# Minibinder mutations against an MqsA family antitoxin

The target is a type II toxin-antitoxin system MqsA family antitoxin from the Telluria group.

Target sequence: MDGKQKPPSSSDSTTSPSSSSPSTLFDARCAYCGEAGLEVRRVTRHFGRNEHLLLIENIPLYHCPHCAADYFSAQTMHEIERIKSQRLTLAVPRSVPIAEFRS

Starting binder sequence: QNKAIIYIIELEVNGKIYRMRLIITPGEVFLIVRNIKEISDEILDLRWKIAKKIIKNKFKEKYFRIIIKQ

Co-folded model of the target and the binder:
Amino acid sequence: MDGKQKPPSSSDSTTSPSSSSPSTLFDARCAYCGEAGLEVRRVTRHFGRNEHLLLIENIPLYHCPHCAADYFSAQTMHEIERIKSQRLTLAVPRSVPIAEFRS
Amino acid sequence: QNKAIIYIIELEVNGKIYRMRLIITPGEVFLIVRNIKEISDEILDLRWKIAKKIIKNKFKEKYFRIIIKQ
Repeated sequence: MDGKQKPPSSSDSTTSPSSSSPSTLFDARCAYCGEAGLEVRRVTRHFGRNEHLLLIENIPLYHCPHCAADYFSAQTMHEIERIKSQRLTLAVPRSVPIAEFRS
Repeated sequence: QNKAIIYIIELEVNGKIYRMRLIITPGEVFLIVRNIKEISDEILDLRWKIAKKIIKNKFKEKYFRIIIKQ
């Protein structure tokens, strides 16, 4: 027996903390319902109207599968704000077909 | 132990009420909403502006009711 007392999951710290993980104590309980299990989701949202319409794709959020609360980090909200302010540089124009509902 | 600070905000715009929460921990801040698919970008912007003010000032009151009139 080559005693390899495996330390538990040696790979869980492969991510060097590029930010401040140690001081975060929000550990997965939803603030609305108290259940654990928040999940990362990616969503698309539209901003503005008509010729100023902007879609932002792949916005990250945490979603509670129990009560459907959605959590946007301040970093995500700042990035949305930045993209909106710099849309001429950051957005890629695309053609969108438009149909009018007939009354 | 460091605990999260939770603010509960009711935002009324033109008679419609939007509830949100802001959670501040030592390392992260979250804006929490429900029914995100029904929220326009104008309301999301307004919620974020309110959240930024709360983050900056760290008010003692944890419950806010904010009314925006046209």

Every structure and binding outcome described here is a computational prediction, not a measurement.

## The third strand and the loop beyond it

The first candidate carries Val33Ala, in the binder's third strand, and ranks about level with the starting design. Val33 pairs its backbone with target Asp70 and rests its side chain against target Phe72. With alanine the binder shifts, and the residue only grazes target Asp70 and Tyr71. New contacts, such as binder Ile32 against target Ala31, may offset these losses. The starting design remains the current lead.

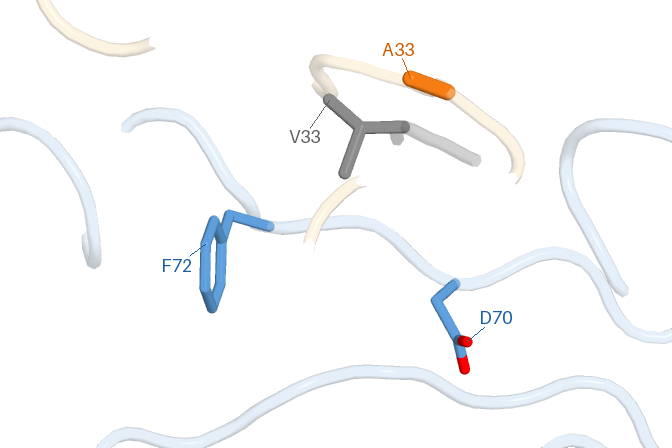
Val33Ala beside target Asp70 and Phe72, with the old side chain gray, the new one orange and target residues blue. In every panel, a dashed line is a polar contact in that particular model; only those that persist from model to model count as bonds in the text.

Ile36Leu, in the following loop, is expected to give a stronger binder and becomes the current lead. Both residues lie against target Arg45, Asp70 and Phe72 and form a backbone hydrogen bond to Arg45. Farther away, binder Phe30 gains contact with target Phe26. Leucine branches farther from the backbone and may fit this loop more comfortably, but the unchanged local contacts do not explain the gain.

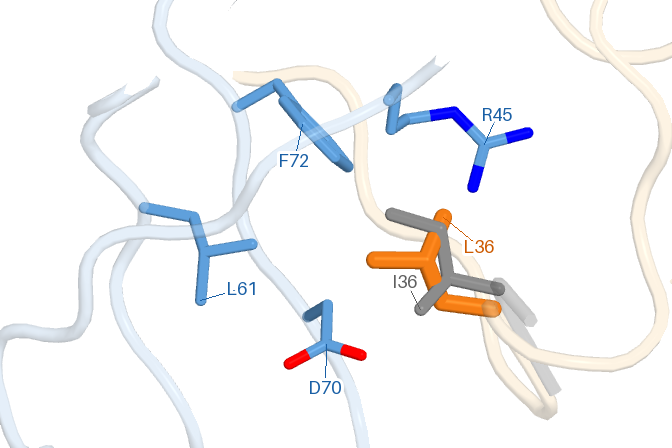
Ile36Leu with target Arg45, Leu61, Asp70 and Phe72.

## The second strand

Arg21Ala leaves the binder about as likely to bind, by the model. Arg21, in the second strand, hydrogen-bonds to the backbone of target Ala31 and leans on Ala31 and Tyr32. Alanine keeps only a faint touch on Tyr32, so those interactions appear dispensable. The current lead is unchanged.

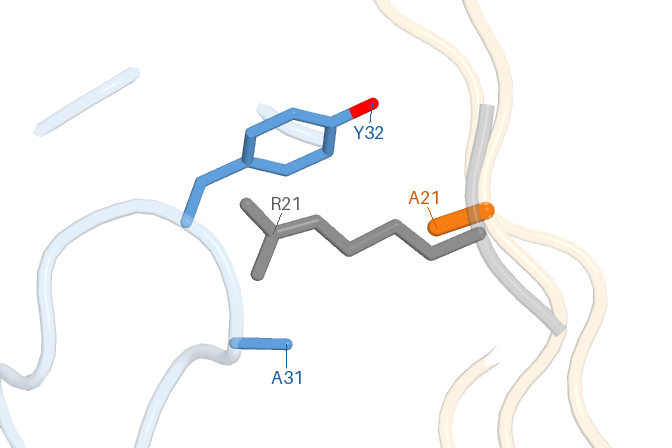
Arg21Ala near target Ala31 and Tyr32.

Arg21Gly also ranks alongside the current lead and is not kept. Glycine gives up the same interactions, while binder Leu31 picks up contact with target Met77. Together, the two substitutions suggest that this side chain contributes little overall.

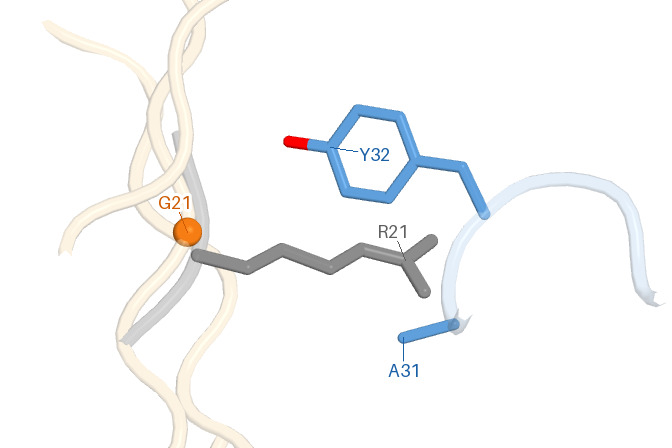
Arg21Gly near target Ala31 and Tyr32.

## The third strand and its approach to the helix

Val33Ala, now made alongside Leu36, ranks higher and is carried forward. Alanine gives up valine's contact with target Phe72, but this time the backbone pairing with target Asp70 holds. Binder Asn35 adds a backbone hydrogen bond with target Ala68, and Leu36 switches its backbone bond from target Arg45 to Asp70. A smaller side chain may let the end of the strand settle against the target. Since the same mutation is neutral alongside Ile36, its benefit seems to depend on that neighbor.

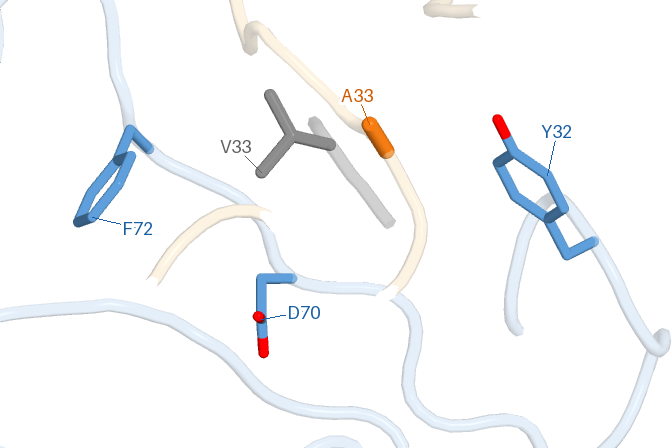
Val33Ala with target Tyr32, Asp70 and Phe72.

With Ser40Asp, in the loop just before the binder's helix, the candidate is expected to be a weaker binder and is dropped. Serine and aspartate both only brush target Arg45, so the added negative charge yields no salt bridge. Binder Arg34 loses contact with target Ala68, while Leu36 regains its bond to Arg45 and binder Asp45 pairs with target Lys84. These mixed changes offer no clear cause for the decline.

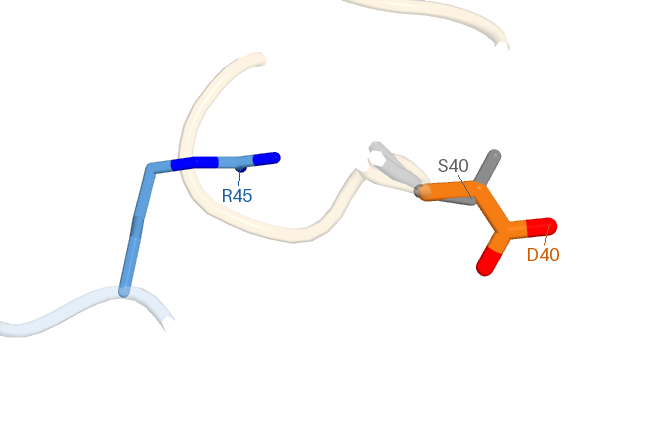
Ser40Asp near target Arg45.

The candidate combining Phe30Leu and Ser40Gly ranks far lower and is set aside. In the third strand, Phe30 nestles among target Leu25, Tyr62, Tyr71 and Ser73, whereas leucine merely skims Phe72, Ser73 and Ala74. Gly40, like serine, hardly reaches target Arg45. The binder shifts, losing the hydrogen bonds from its Arg21 to target Ala31 and its Asn35 to target Ala68. Removing a ring from a largely aromatic patch is a plausible cause, but glycine could also loosen the loop, and the two effects cannot be separated.

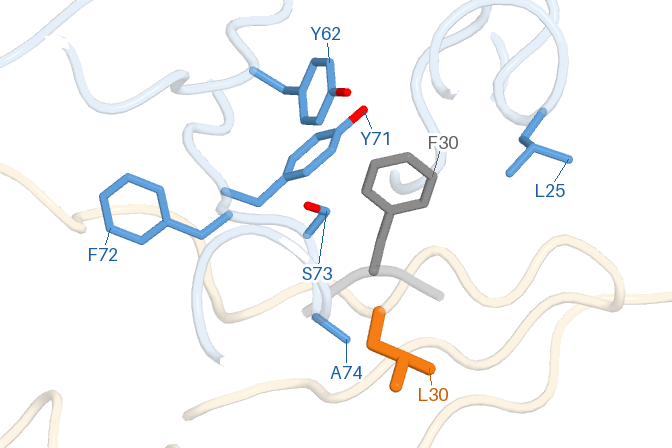
Phe30Leu with target Leu25, Tyr62, Tyr71, Phe72, Ser73 and Ala74.

Ile32Val and Arg47Met together make the binder more likely to bind, by the model, and both enter the current lead. Val32 keeps isoleucine's contacts with target Tyr32 and Tyr71 and adds a backbone hydrogen bond to Tyr32, perhaps because the shorter side chain allows a closer approach. Binder position 47, in the helix, has no lasting target contact as either arginine or methionine. Nearby, binder Leu44 gains contact with target Phe72, and Trp48 lies more snugly against target Glu81. Neither mutation is tested alone, so the gain belongs to the pair.

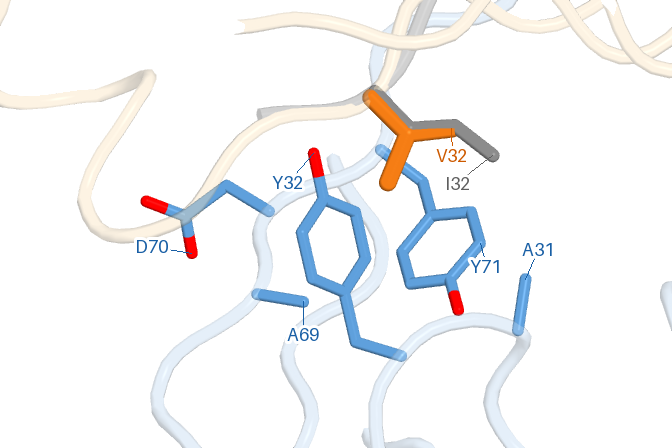
Ile32Val with target Ala31, Tyr32, Ala69, Asp70 and Tyr71.

## The strand's end and the connecting loop

Arg34Lys makes no appreciable difference to the ranking and is not adopted. At the end of the third strand, Arg34 lies along target Tyr32 and hydrogen-bonds to the backbone of target Cys67. Lysine keeps the contact with the ring but loses the bond, which therefore seems to add little.

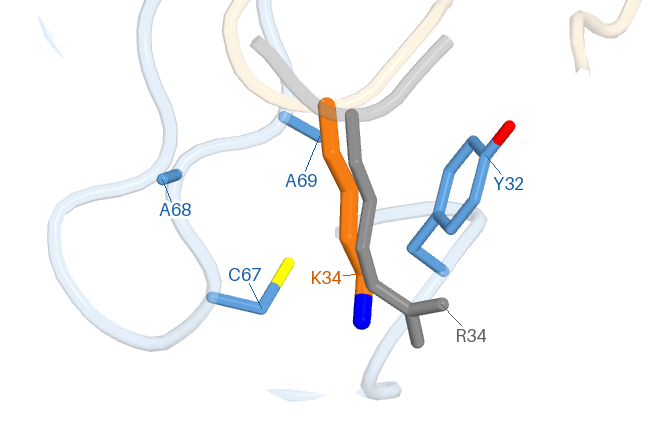
Arg34Lys with target Tyr32, Cys67, Ala68 and Ala69.

Predicted binding is about the same with Ile39Val, so the current lead stands. This loop residue reaches target Arg45 through a backbone hydrogen bond, which valine preserves. Trimming the side chain probably matters little because the main chain makes the contact.

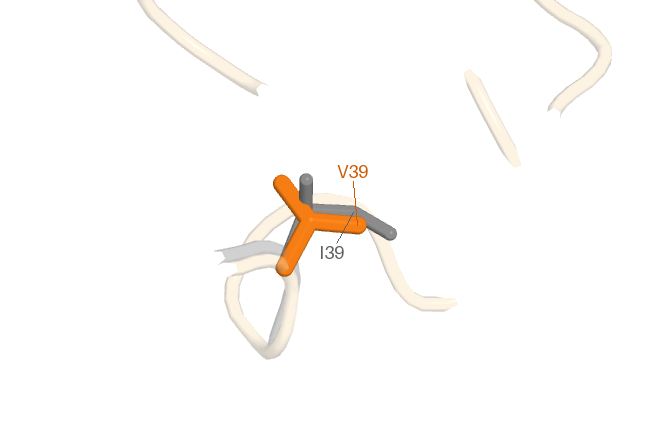
Ile39Val, with no target residue close enough to be drawn.

Pairing Arg34Lys with Lys37Asn gives a candidate that ranks level with the current lead, and neither is kept. Lys34 touches target Tyr32 and Cys67 without arginine's hydrogen bond. In the loop, Lys37 forms a salt bridge with target Asp70 but also sits near the like-charged target Arg41. Asparagine removes both the attraction and the repulsion, hydrogen-bonds to target Arg45, and contacts Val43, Leu61 and Phe72. These changes may roughly cancel.

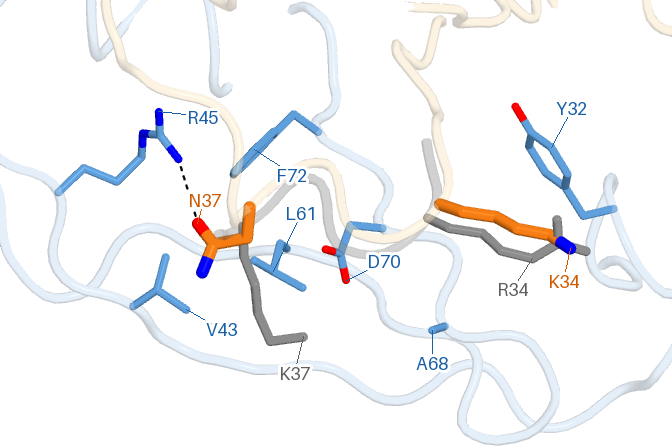
Lys37Asn and Arg34Lys with target Tyr32, Val43, Arg45, Leu61, Ala68, Asp70 and Phe72.

By the model, Asn35Arg is neither more nor less likely to bind, and it is left out. Arginine retains this loop position's backbone bond with target Ala68 and also rests against that residue. Meanwhile, binder Arg34 loses its bond to target Cys67, and Trp48 sits less closely against target Glu81. The longer side chain brings no evident net benefit.

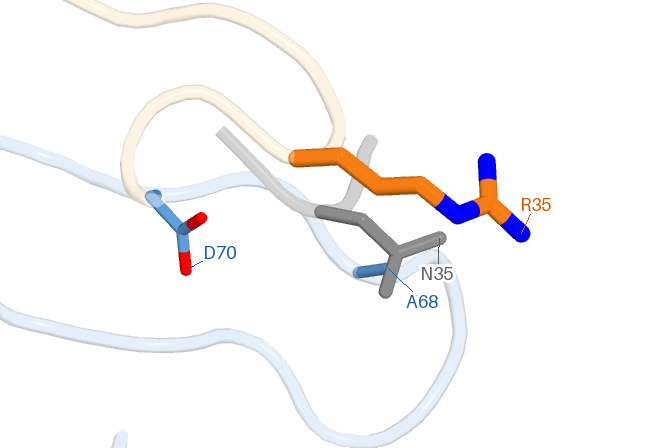
Asn35Arg beside target Ala68 and Asp70.

Asn35Arg combined with Phe59Pro again ranks about the same, leaving the current lead in place. Arg35 keeps the backbone bond with target Ala68, and binder Trp48 again loses some contact with target Glu81. Binder position 59 lies in a later loop where neither phenylalanine nor proline steadily touches the target, which may be why so large a chemical change is tolerated.

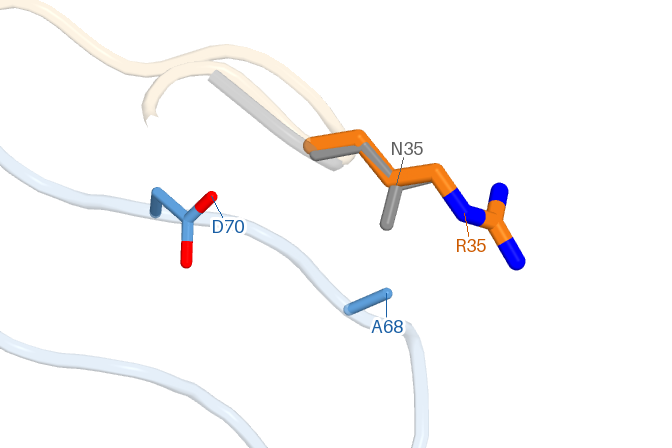
Asn35Arg, from the candidate that also carries Phe59Pro, beside target Ala68 and Asp70.

## The strand, loop and helix faces

With Val32His and Trp48Asn, the candidate is far less likely to bind, by the model, and is discarded. No reliable placement on the target emerges, so new contacts cannot be described. In the current lead, Val32 sits against target Tyr32 and Tyr71. Trp48, on the binder's helix, covers Ala74, Met77, His78 and Glu81 of the target's helix and hydrogen-bonds to Glu81. Histidine is bulkier and more polar than valine, and asparagine lacks tryptophan's broad nonpolar face. Either mutation, or both, could account for the drop.

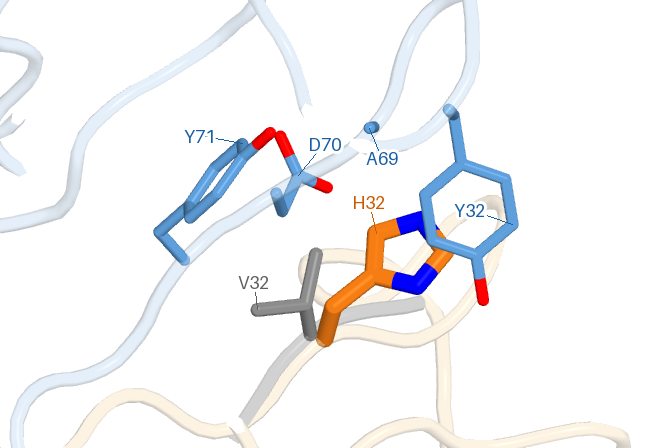
Val32His, with the variant laid onto the current lead's pose, near target Tyr32, Ala69, Asp70 and Tyr71.

Lys37Asn on its own is expected to bind about as well as the current lead and is not retained. Asparagine again gives up the salt bridge to target Asp70, relieves the repulsion from target Arg41, and gains a hydrogen bond to Arg45 and contacts with Val43 and Phe72. The backbone bonds to target Arg45 and Asp70 persist with either residue, suggesting that they matter more than the charge.

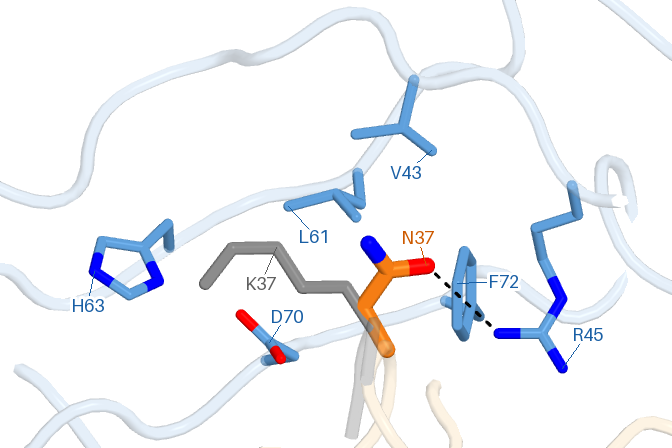
Lys37Asn with target Val43, Arg45, Leu61, His63, Asp70 and Phe72.

Ala33Ser leaves the ranking essentially where it is, and alanine stays. Serine preserves the backbone pairing with target Asp70. Binder Asn35 and Leu36 lose their backbone bonds to target Ala68 and Asp70, while Arg34 trades its hydrogen bond for contacts with target Cys67 and Ala69. Small size may therefore matter more at position 33 than those particular neighboring bonds.

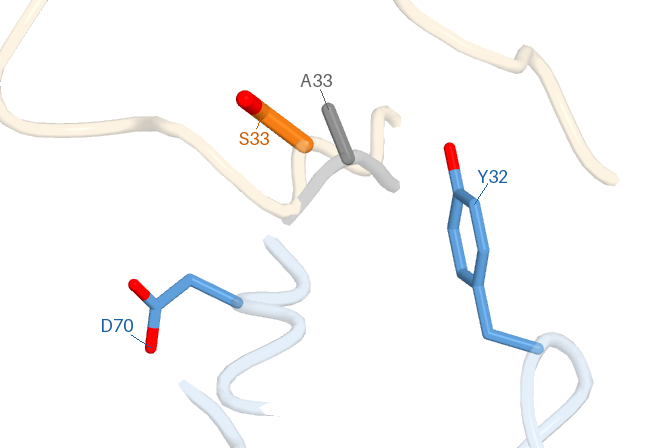
Ala33Ser beside target Tyr32 and Asp70.

## The whole interface

The best design carries Ile32Val, Val33Ala, Ile36Leu and Arg47Met. It ranks far higher than the starting design, and its interface is predicted with confidence.

Final binder sequence: QNKAIIYIIELEVNGKIYRMRLIITPGEVFLVARNLKEISDEILDLMWKIAKKIIKNKFKEKYFRIIIKQ

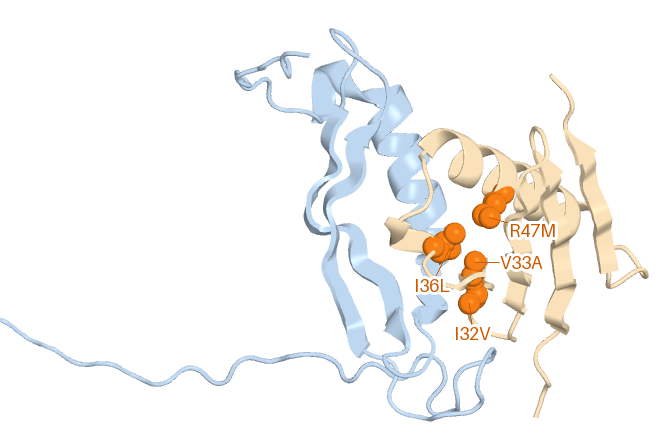
The final complex, with the target pale blue, the binder pale orange and the side chains that differ from the start shown as orange spheres.

The predictions favor a binder strand that pairs with the target's strand, with binder Val29, Leu31 and Ala33 making backbone bonds to target Ala74, Phe72 and Asp70. The favored side chains are an aromatic ring at binder position 30, against target Leu25, Phe26, Tyr62 and Tyr71, and a compact nonpolar residue at 32, against target Tyr32 and Tyr71. Position 33 does best with a small residue, alanine or serine, when position 36 is leucine lying on target Phe72.

On the binder's helix, the best design keeps Leu44 against target Phe72 and Met77, and the large Trp48 ring across the target's helix. Salt bridges join binder Asp41 and Asp45 to target Lys84, and binder Lys52 to target Glu81, though no mutation tests them. Binder positions 21, 34, 35, 37, 39 and 59 tolerate the substitutions tried.

The predictions argue against aspartate at binder position 40. They also caution against removing the rings at 30 or 48, or placing histidine at 32 or glycine at 40, although each of those is tested only as part of a pair.